# Mutating a nanobody against a DUF4864 protein

The target is a DUF4864 domain-containing protein from Alphaproteobacteria: MSRATLALLLMLASPLRAEVPAQARAAIEAVITAQIEAFRRDDGEAAYAFAADGVKALFPSVESFMRMVRSGYAPVYRPRDVRFAETVVENGEVVQRVLLVGPDGRAHLALYTMELQPDGSWKIAAVVLVTLPEAGA

The starting nanobody, numbered sequentially along its chain, is: QVQLVESGGGLVQAGGSLRLSCGASGTNGSIHFMGWYRQASGKQRELVASIFSFGFTNYADSVKGRFTISRDNAKNTVYLQMNSLKPEDTAVYYCKAMILENERLYRYWGQGTQVTVSS

Predicted complex (target, then binder):
């Protein structure tokens, strides 16, 4: 078994500080992109489908989930710009960092905690927004 | 070291009230989420109530209208006011916090506080 061929399995079983494999990173970016596009269409069912079970336990209906997103996540709901930064593994969690520009033009760092499903797909387990400082004078 | 300390648990008669507190110490980070979970004997831990940094609150259906979550940001403390308590509310109640520090999200649990509601 080559080290490259086994990398995805070992990444899930090992406390690696190396980059997440390219295929896993591409799948993670696709999930986040698809959810943002679902928000742009106001397709709550599609957006909710990308949420992991822990999120669905907090928001047991599509409507409650979408209300939460509109209430606290404007840069995710209506981004002006989306750029993927590094993917990190810390304490056994996969976190995708995403730079967002919100509707007000302010920059945010979004920390997406990603959860691998038994079927090999990825879901979003948490999103935290960090407002970045505006460029100074 | 971040510590979550619960208080306010105890024995109460059905129909009574308790107020739980959970204080976070040892951090200068931003509290993103605080929540109360409970675990009755032989059952899985379940969400009771939670509050996000932007003010959004959630409640389990079994406690809606009876329990109220609130927070004091100056004290890094979350409260759970529990009214009209029922024997089925008997459980160990755990505080959970998600704290953003140095652009990383950390999760912490308290040690739990017993709530016992007698009939």
């Amino acid at each position: 078994m080559s080290r490259a061929t086994l990398a995805l399995l070992l990444m899930l079983a090992s406390p690696l500080r190396a980059e997440v494999p390219a295929q896993a990173r591409a799948a993670i970016e696709a999930v986040i992109t698809a959810q943002i596009e679902a928000f742009r269409r106001d397709d709550g069912e599609a957006a909710y489908a990308f949420a992991a079970d822990g999120v669905k336990a907090l928001f047991p209906s599509v409507e409650s989930f979408m209300r939460m997103v509109r209430s606290g996540y404007a840069p995710v709901y209506r981004p002006r710009d989306v750029r993927f930064a590094e993917t990190v593994v810390e304490n056994g969690e996969v976190v995708q960092r995403v730079l967002l520009v919100g509707p007000d033009g302010r920059a945010h760092l979004a920390l997406y905690t990603m959860e691998l499903q038994p079927d090999g797909s990825w879901k979003i387990a948490a999103v935290v927004l960090v407002t970045l400082p505006e460029a100074g004078a | 070291q971040v510590q979550l300390v619960e208080s306010g648990g105890g024995l109460v008669q059905a129909g009574g009230s308790l107020r739980l507190s959970c204080g976070a110490s040892g951090t200068n980070g931003s509290i993103h989420f605080m929540g109360w979970y409970r675990q009755a004997s032989g059952k899985q831990r379940e969400l009771v109530a939670s509050i996000f940094s932007f003010g959004f609150t959630n409640y389990a259906d079994s406690v809606k209208g009876r329990f109220t979550i609130s927070r004091d940001n100056a004290k890094n403390t979350v409260y759970l006011q529990m009214n009209s308590l029922k024997p089925e509310d008997t459980a160990v109640y755990y505080c959970k916090a998600m704290i953003l520090e140095n652009e990383r999200l950390y999760r912490y649990w308290g040690q739990g506080t017993q709530v016992t509601v007698s009939s």

All structures and effects described here come from comparing computed predictions, not from measurements.

1. Mutating the binder from H to S at position 32 and F to T at position 54 is predicted to be very harmful. In the starting template, H32 (CDR1) hydrogen-bonds to target Y73 and touches V128, while F54 (CDR2) rests against target M68, G72 and Y73. The variant cannot be placed reliably, perhaps because small polar side chains leave this patch uncovered.

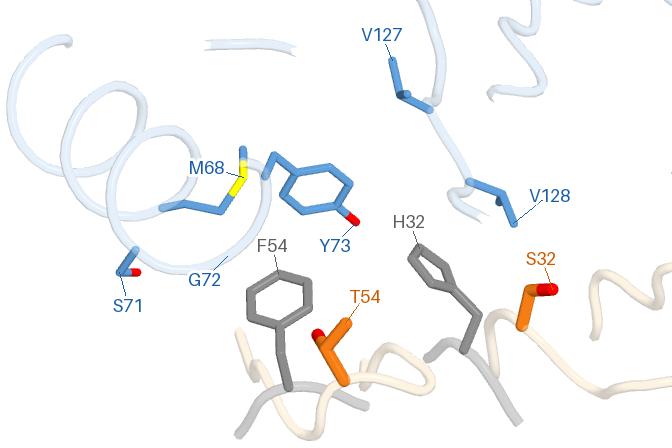
Binder H32 to S and F54 to T near target M68, Y73 and V128, with old side chains gray, new ones orange and target residues blue. These views use one predicted model apiece and draw its polar contacts as dashes; a bond that most other predictions lack is treated as absent in the text.

2. With N to E at position 58 (CDR2) and Y to F at position 106 (CDR3), predicted affinity rises. Binder residue 58 trades contact with target F59 for a salt bridge to target R67, while binder F106 only grazes target N91. The charge pair is a plausible cause, though neither mutation is tested alone. This design becomes the template.

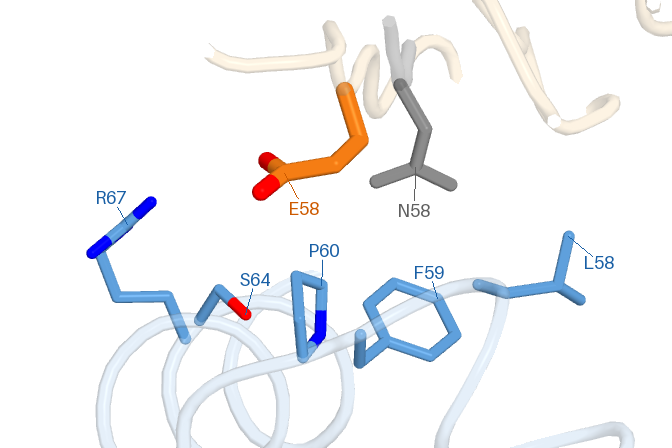
Binder N58 to E beside target F59, S64 and R67.

3. R to Q at position 104 and L to I at position 105, both in CDR3, bring a predicted gain. Binder Q104 stays against target E90 but gives up arginine's salt bridge to it and hydrogen bond to target N91. Binder I105 keeps target V128, adds L111 and makes a backbone hydrogen bond with N91. Better hydrophobic packing may outweigh the lost charge pair, and both mutations join the template.

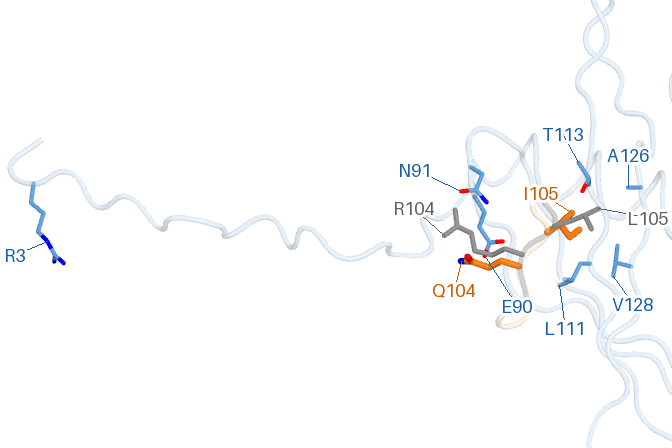
Binder R104 to Q and L105 to I with target E90, N91, L111 and V128.

4. F to D at position 56 (CDR2) and F to H at position 106 give a large predicted loss. Binder F56 lies against target F59, R67 and M68, whereas aspartate keeps only M68, probably being too short and polar for the site. Binder H106 hydrogen-bonds to target N91, but the backbone bond from binder I105 disappears.

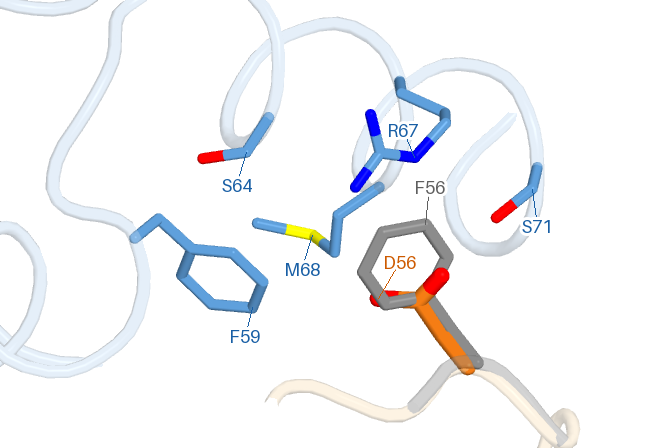
Binder F56 to D among target F59, R67 and M68.

5. After F to L at position 56 and F to N at position 106, predicted affinity falls steeply. Binder N106 hydrogen-bonds to target N91, and binder L56 retains target F59 and M68 but loses R67. Nearby, binder F54 loses target M68 and S71. Hydrophobicity alone may therefore be insufficient at position 56.

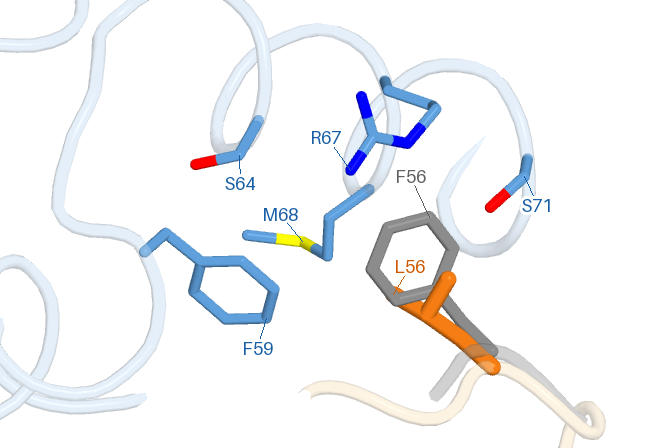
Binder F56 to L among target F59, R67 and M68.

6. F to V at position 52 (CDR2) with F to Y at position 106 is predicted to be strongly harmful. No dependable complex emerges. Since the starting design accommodates Y106, suspicion falls on binder V52, which may be too short to reach target F59 as the ring does.

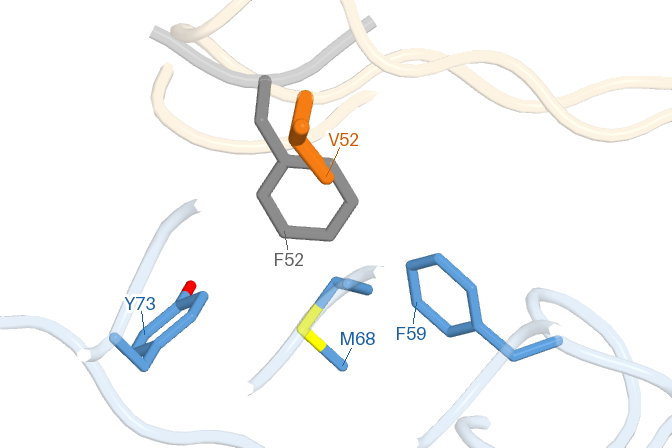
Binder F52 to V near target F59, M68 and Y73.

7. F to L at position 54 and M to V at position 98 (CDR3) produce a large predicted loss. In the template, F54 spans target M68, S71, G72 and Y73, while M98 merely brushes target A126 and V128. The variant's placement is uncertain, but leucine may cover the helix around target G72 less well than a flat ring.

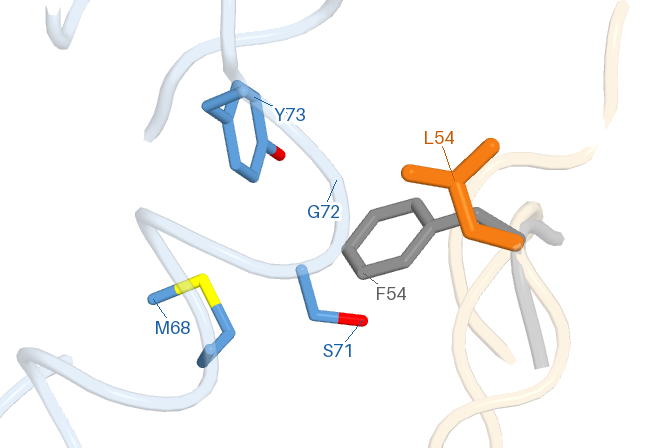
Binder F54 to L, overlaid on the earlier design's pose, with target M68, S71, G72 and Y73.

8. With F to Y at position 54 and Q to S at position 104, predicted affinity drops sharply. There is no trustworthy arrangement from which to read new contacts. Tyrosine's hydroxyl may fit poorly against the target helix, or serine may lose glutamine's contact with target E90.

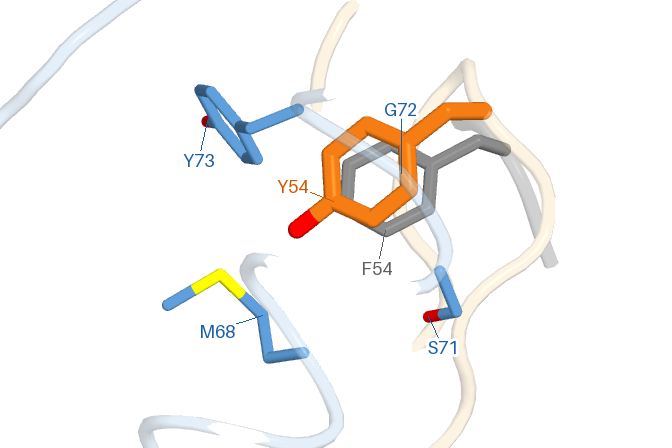
Binder F54 to Y beside target M68, S71, G72 and Y73.

9. F to N at position 54 and E to Y at position 103 (CDR3) are together predicted to be very harmful. Binder N54 hardly reaches target S71 and G72. Binder Y103 touches target L109 and V130, but has a backbone hydrogen bond to R97 in place of glutamate's salt bridge. The lost ring and the lost charge could both matter.

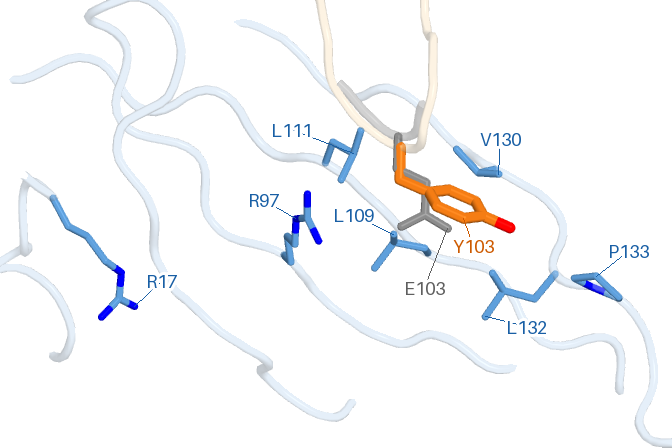
Binder E103 to Y with target R97, L109 and V130.

10. E to G at position 58 and F to G at position 106 lead to a predicted loss. In this template's model, binder E58 only skims target L58, S64 and R67, while binder F106 rests on target N91. Neither glycine holds a steady contact, and binder I105 loses its backbone bond to target N91, possibly because the loop becomes more flexible.

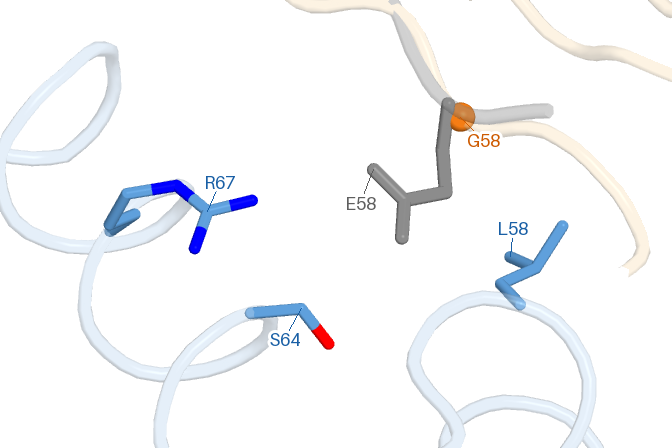
Binder E58 to G near target L58, S64 and R67.

11. Q to K at position 104 and I to M at position 105 make predicted affinity fall a long way. Binder K104 touches target E90 without forming a salt bridge. Binder M105 keeps target V128 but loses L111 and the backbone bond to N91. Design 3 gains those same contacts, which suggests that branched isoleucine fits this site especially well.

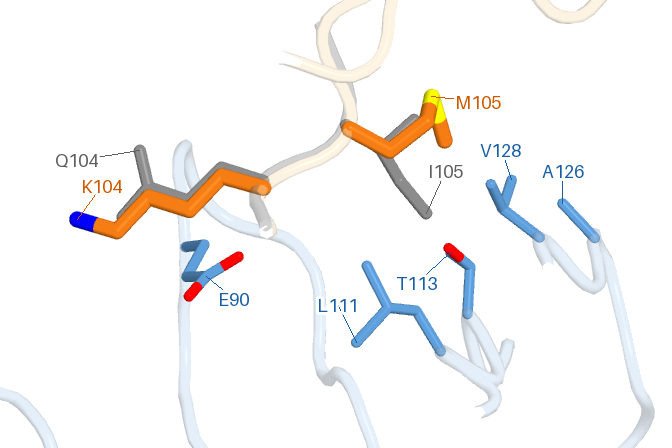
Binder Q104 to K and I105 to M with target E90, L111 and V128.

12. For F to V at position 33 (CDR1) and F to A at position 54, the predicted loss is large. The binder gives up one ring against target L58 and another against the patch from target M68 to Y73. It finds no convincing position, plausibly because so much hydrophobic surface is gone.

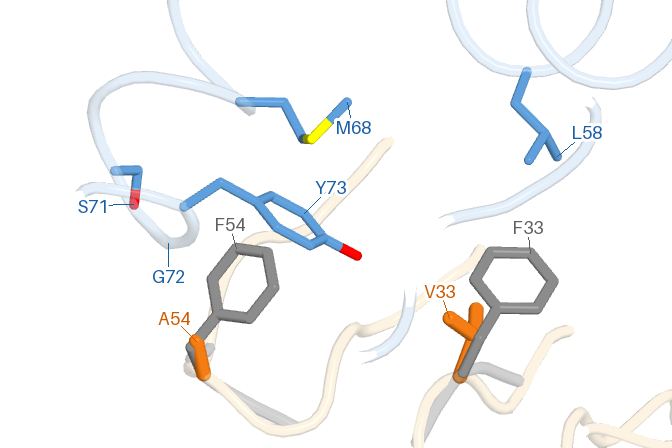
Binder F33 to V and F54 to A, overlaid on the earlier design's pose, with target L58, M68 and Y73.

13. H to E at position 32 plus Q to N at position 104 is predicted to be highly harmful. Binder E32 still meets target V128 but lacks histidine's hydrogen bond to Y73. The shorter binder N104 scarcely reaches target E90, and binder I105 loses its backbone bond to target N91. Any of these losses could contribute.

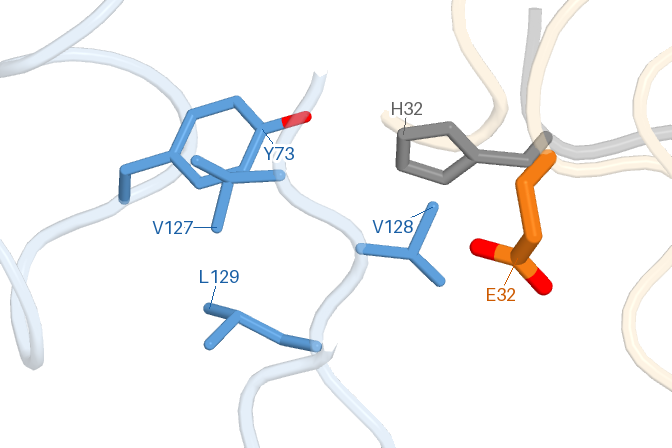
Binder H32 to E beside target Y73 and V128.

14. F to W at position 54 and L to V at position 100 (CDR3) are predicted to be helpful. Binder W54 preserves the packing against target M68, S71, G72 and Y73 and adds a hydrogen bond to S71. Binder V100 keeps target V128 but lets go of V130. Tryptophan's broad ring and NH donor offer the likelier explanation, although the mutations are not separated. Both enter the template.

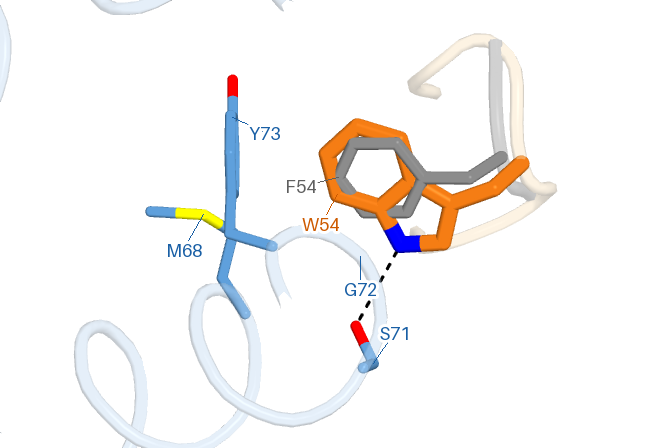
Binder F54 to W beside target M68, S71, G72 and Y73.

15. With F to V at position 56 and E to D at position 58, predicted affinity falls sharply. The complex is too uncertain to interpret. In the template, F56 lies against target F59, R67 and M68, and E58 forms a salt bridge with that same arginine. Both replacements may fall short of these partners, even though aspartate keeps the charge.

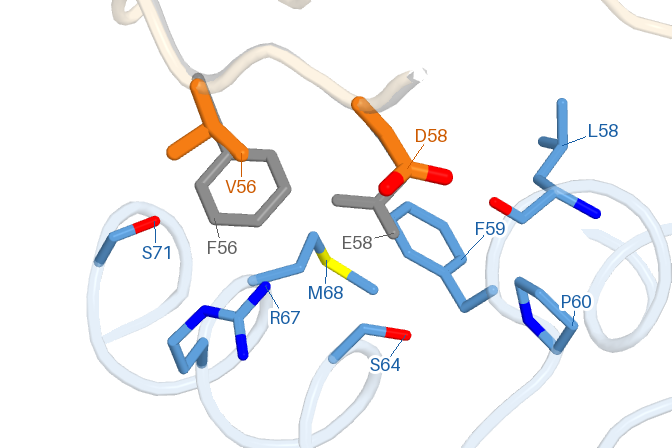
Binder F56 to V and E58 to D with target F59, R67 and M68.

16. V to Y at position 100 and R to P at position 107 (CDR3) cause a large predicted loss. No reliable binding geometry is found. Tyrosine may crowd the spot where valine meets target V128, while proline cannot make arginine's salt bridge to target E93 and may distort the loop.

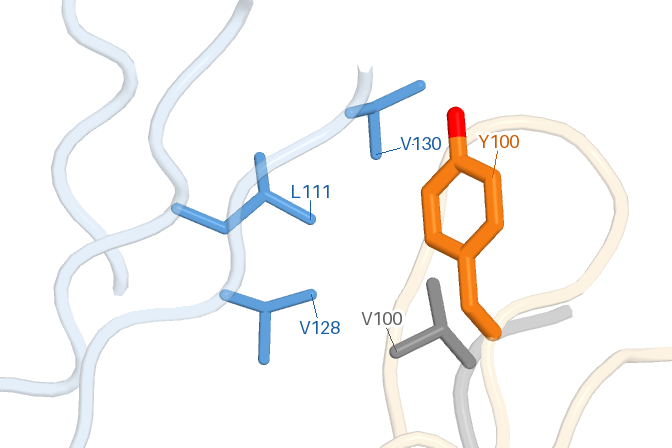
Binder V100 to Y near target L111, V128 and V130.

Design 14 is the best overall, with a confidently modelled interface and a large predicted gain over the start. It carries W54, E58, V100, Q104, I105 and F106 from designs 2, 3 and 14: QVQLVESGGGLVQAGGSLRLSCGASGTNGSIHFMGWYRQASGKQRELVASIFSWGFTEYADSVKGRFTISRDNAKNTVYLQMNSLKPEDTAVYYCKAMIVENEQIFRYWGQGTQVTVSS

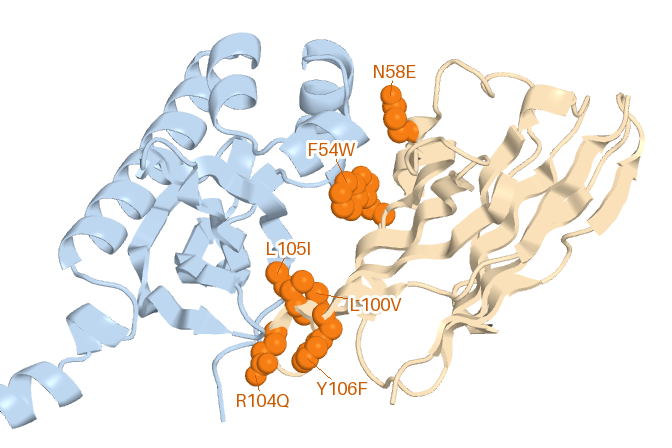
The final complex, with the target pale blue, the binder pale orange and side chains that differ from the start as orange spheres.

Because the mutations come in pairs, each position's preference is an inference. The predictions favor an aromatic binder face over the target region from L58 to Y73. Binder F33 and framework L47 cover target L58, binder F52 and F56 meet target F59, and binder W54 lies across target M68, S71, G72 and Y73. Alongside them, binder H32 hydrogen-bonds to target Y73, and binder E58 can pair with target R67.

Against the target's strands, the predictions favor compact, branched hydrophobic residues in CDR3: V100 on target V128, and I105 on target L111 and V128 with its backbone bonded to N91. Around these, binder Q104 and F106 rest on target E90 and N91, while binder E103 and R107 complement the charges of target R97 and E93.

The predictions disfavor designs that shrink the rings at binder positions 33, 52, 54 or 56, give up the polar contacts at 32, 58, 103 or 107, or put glycine at 106 or a bulky ring at 100. Even conservative choices such as Y54, D58 and M105 appear in designs with large predicted losses, so shape and reach seem to matter as well as chemical class.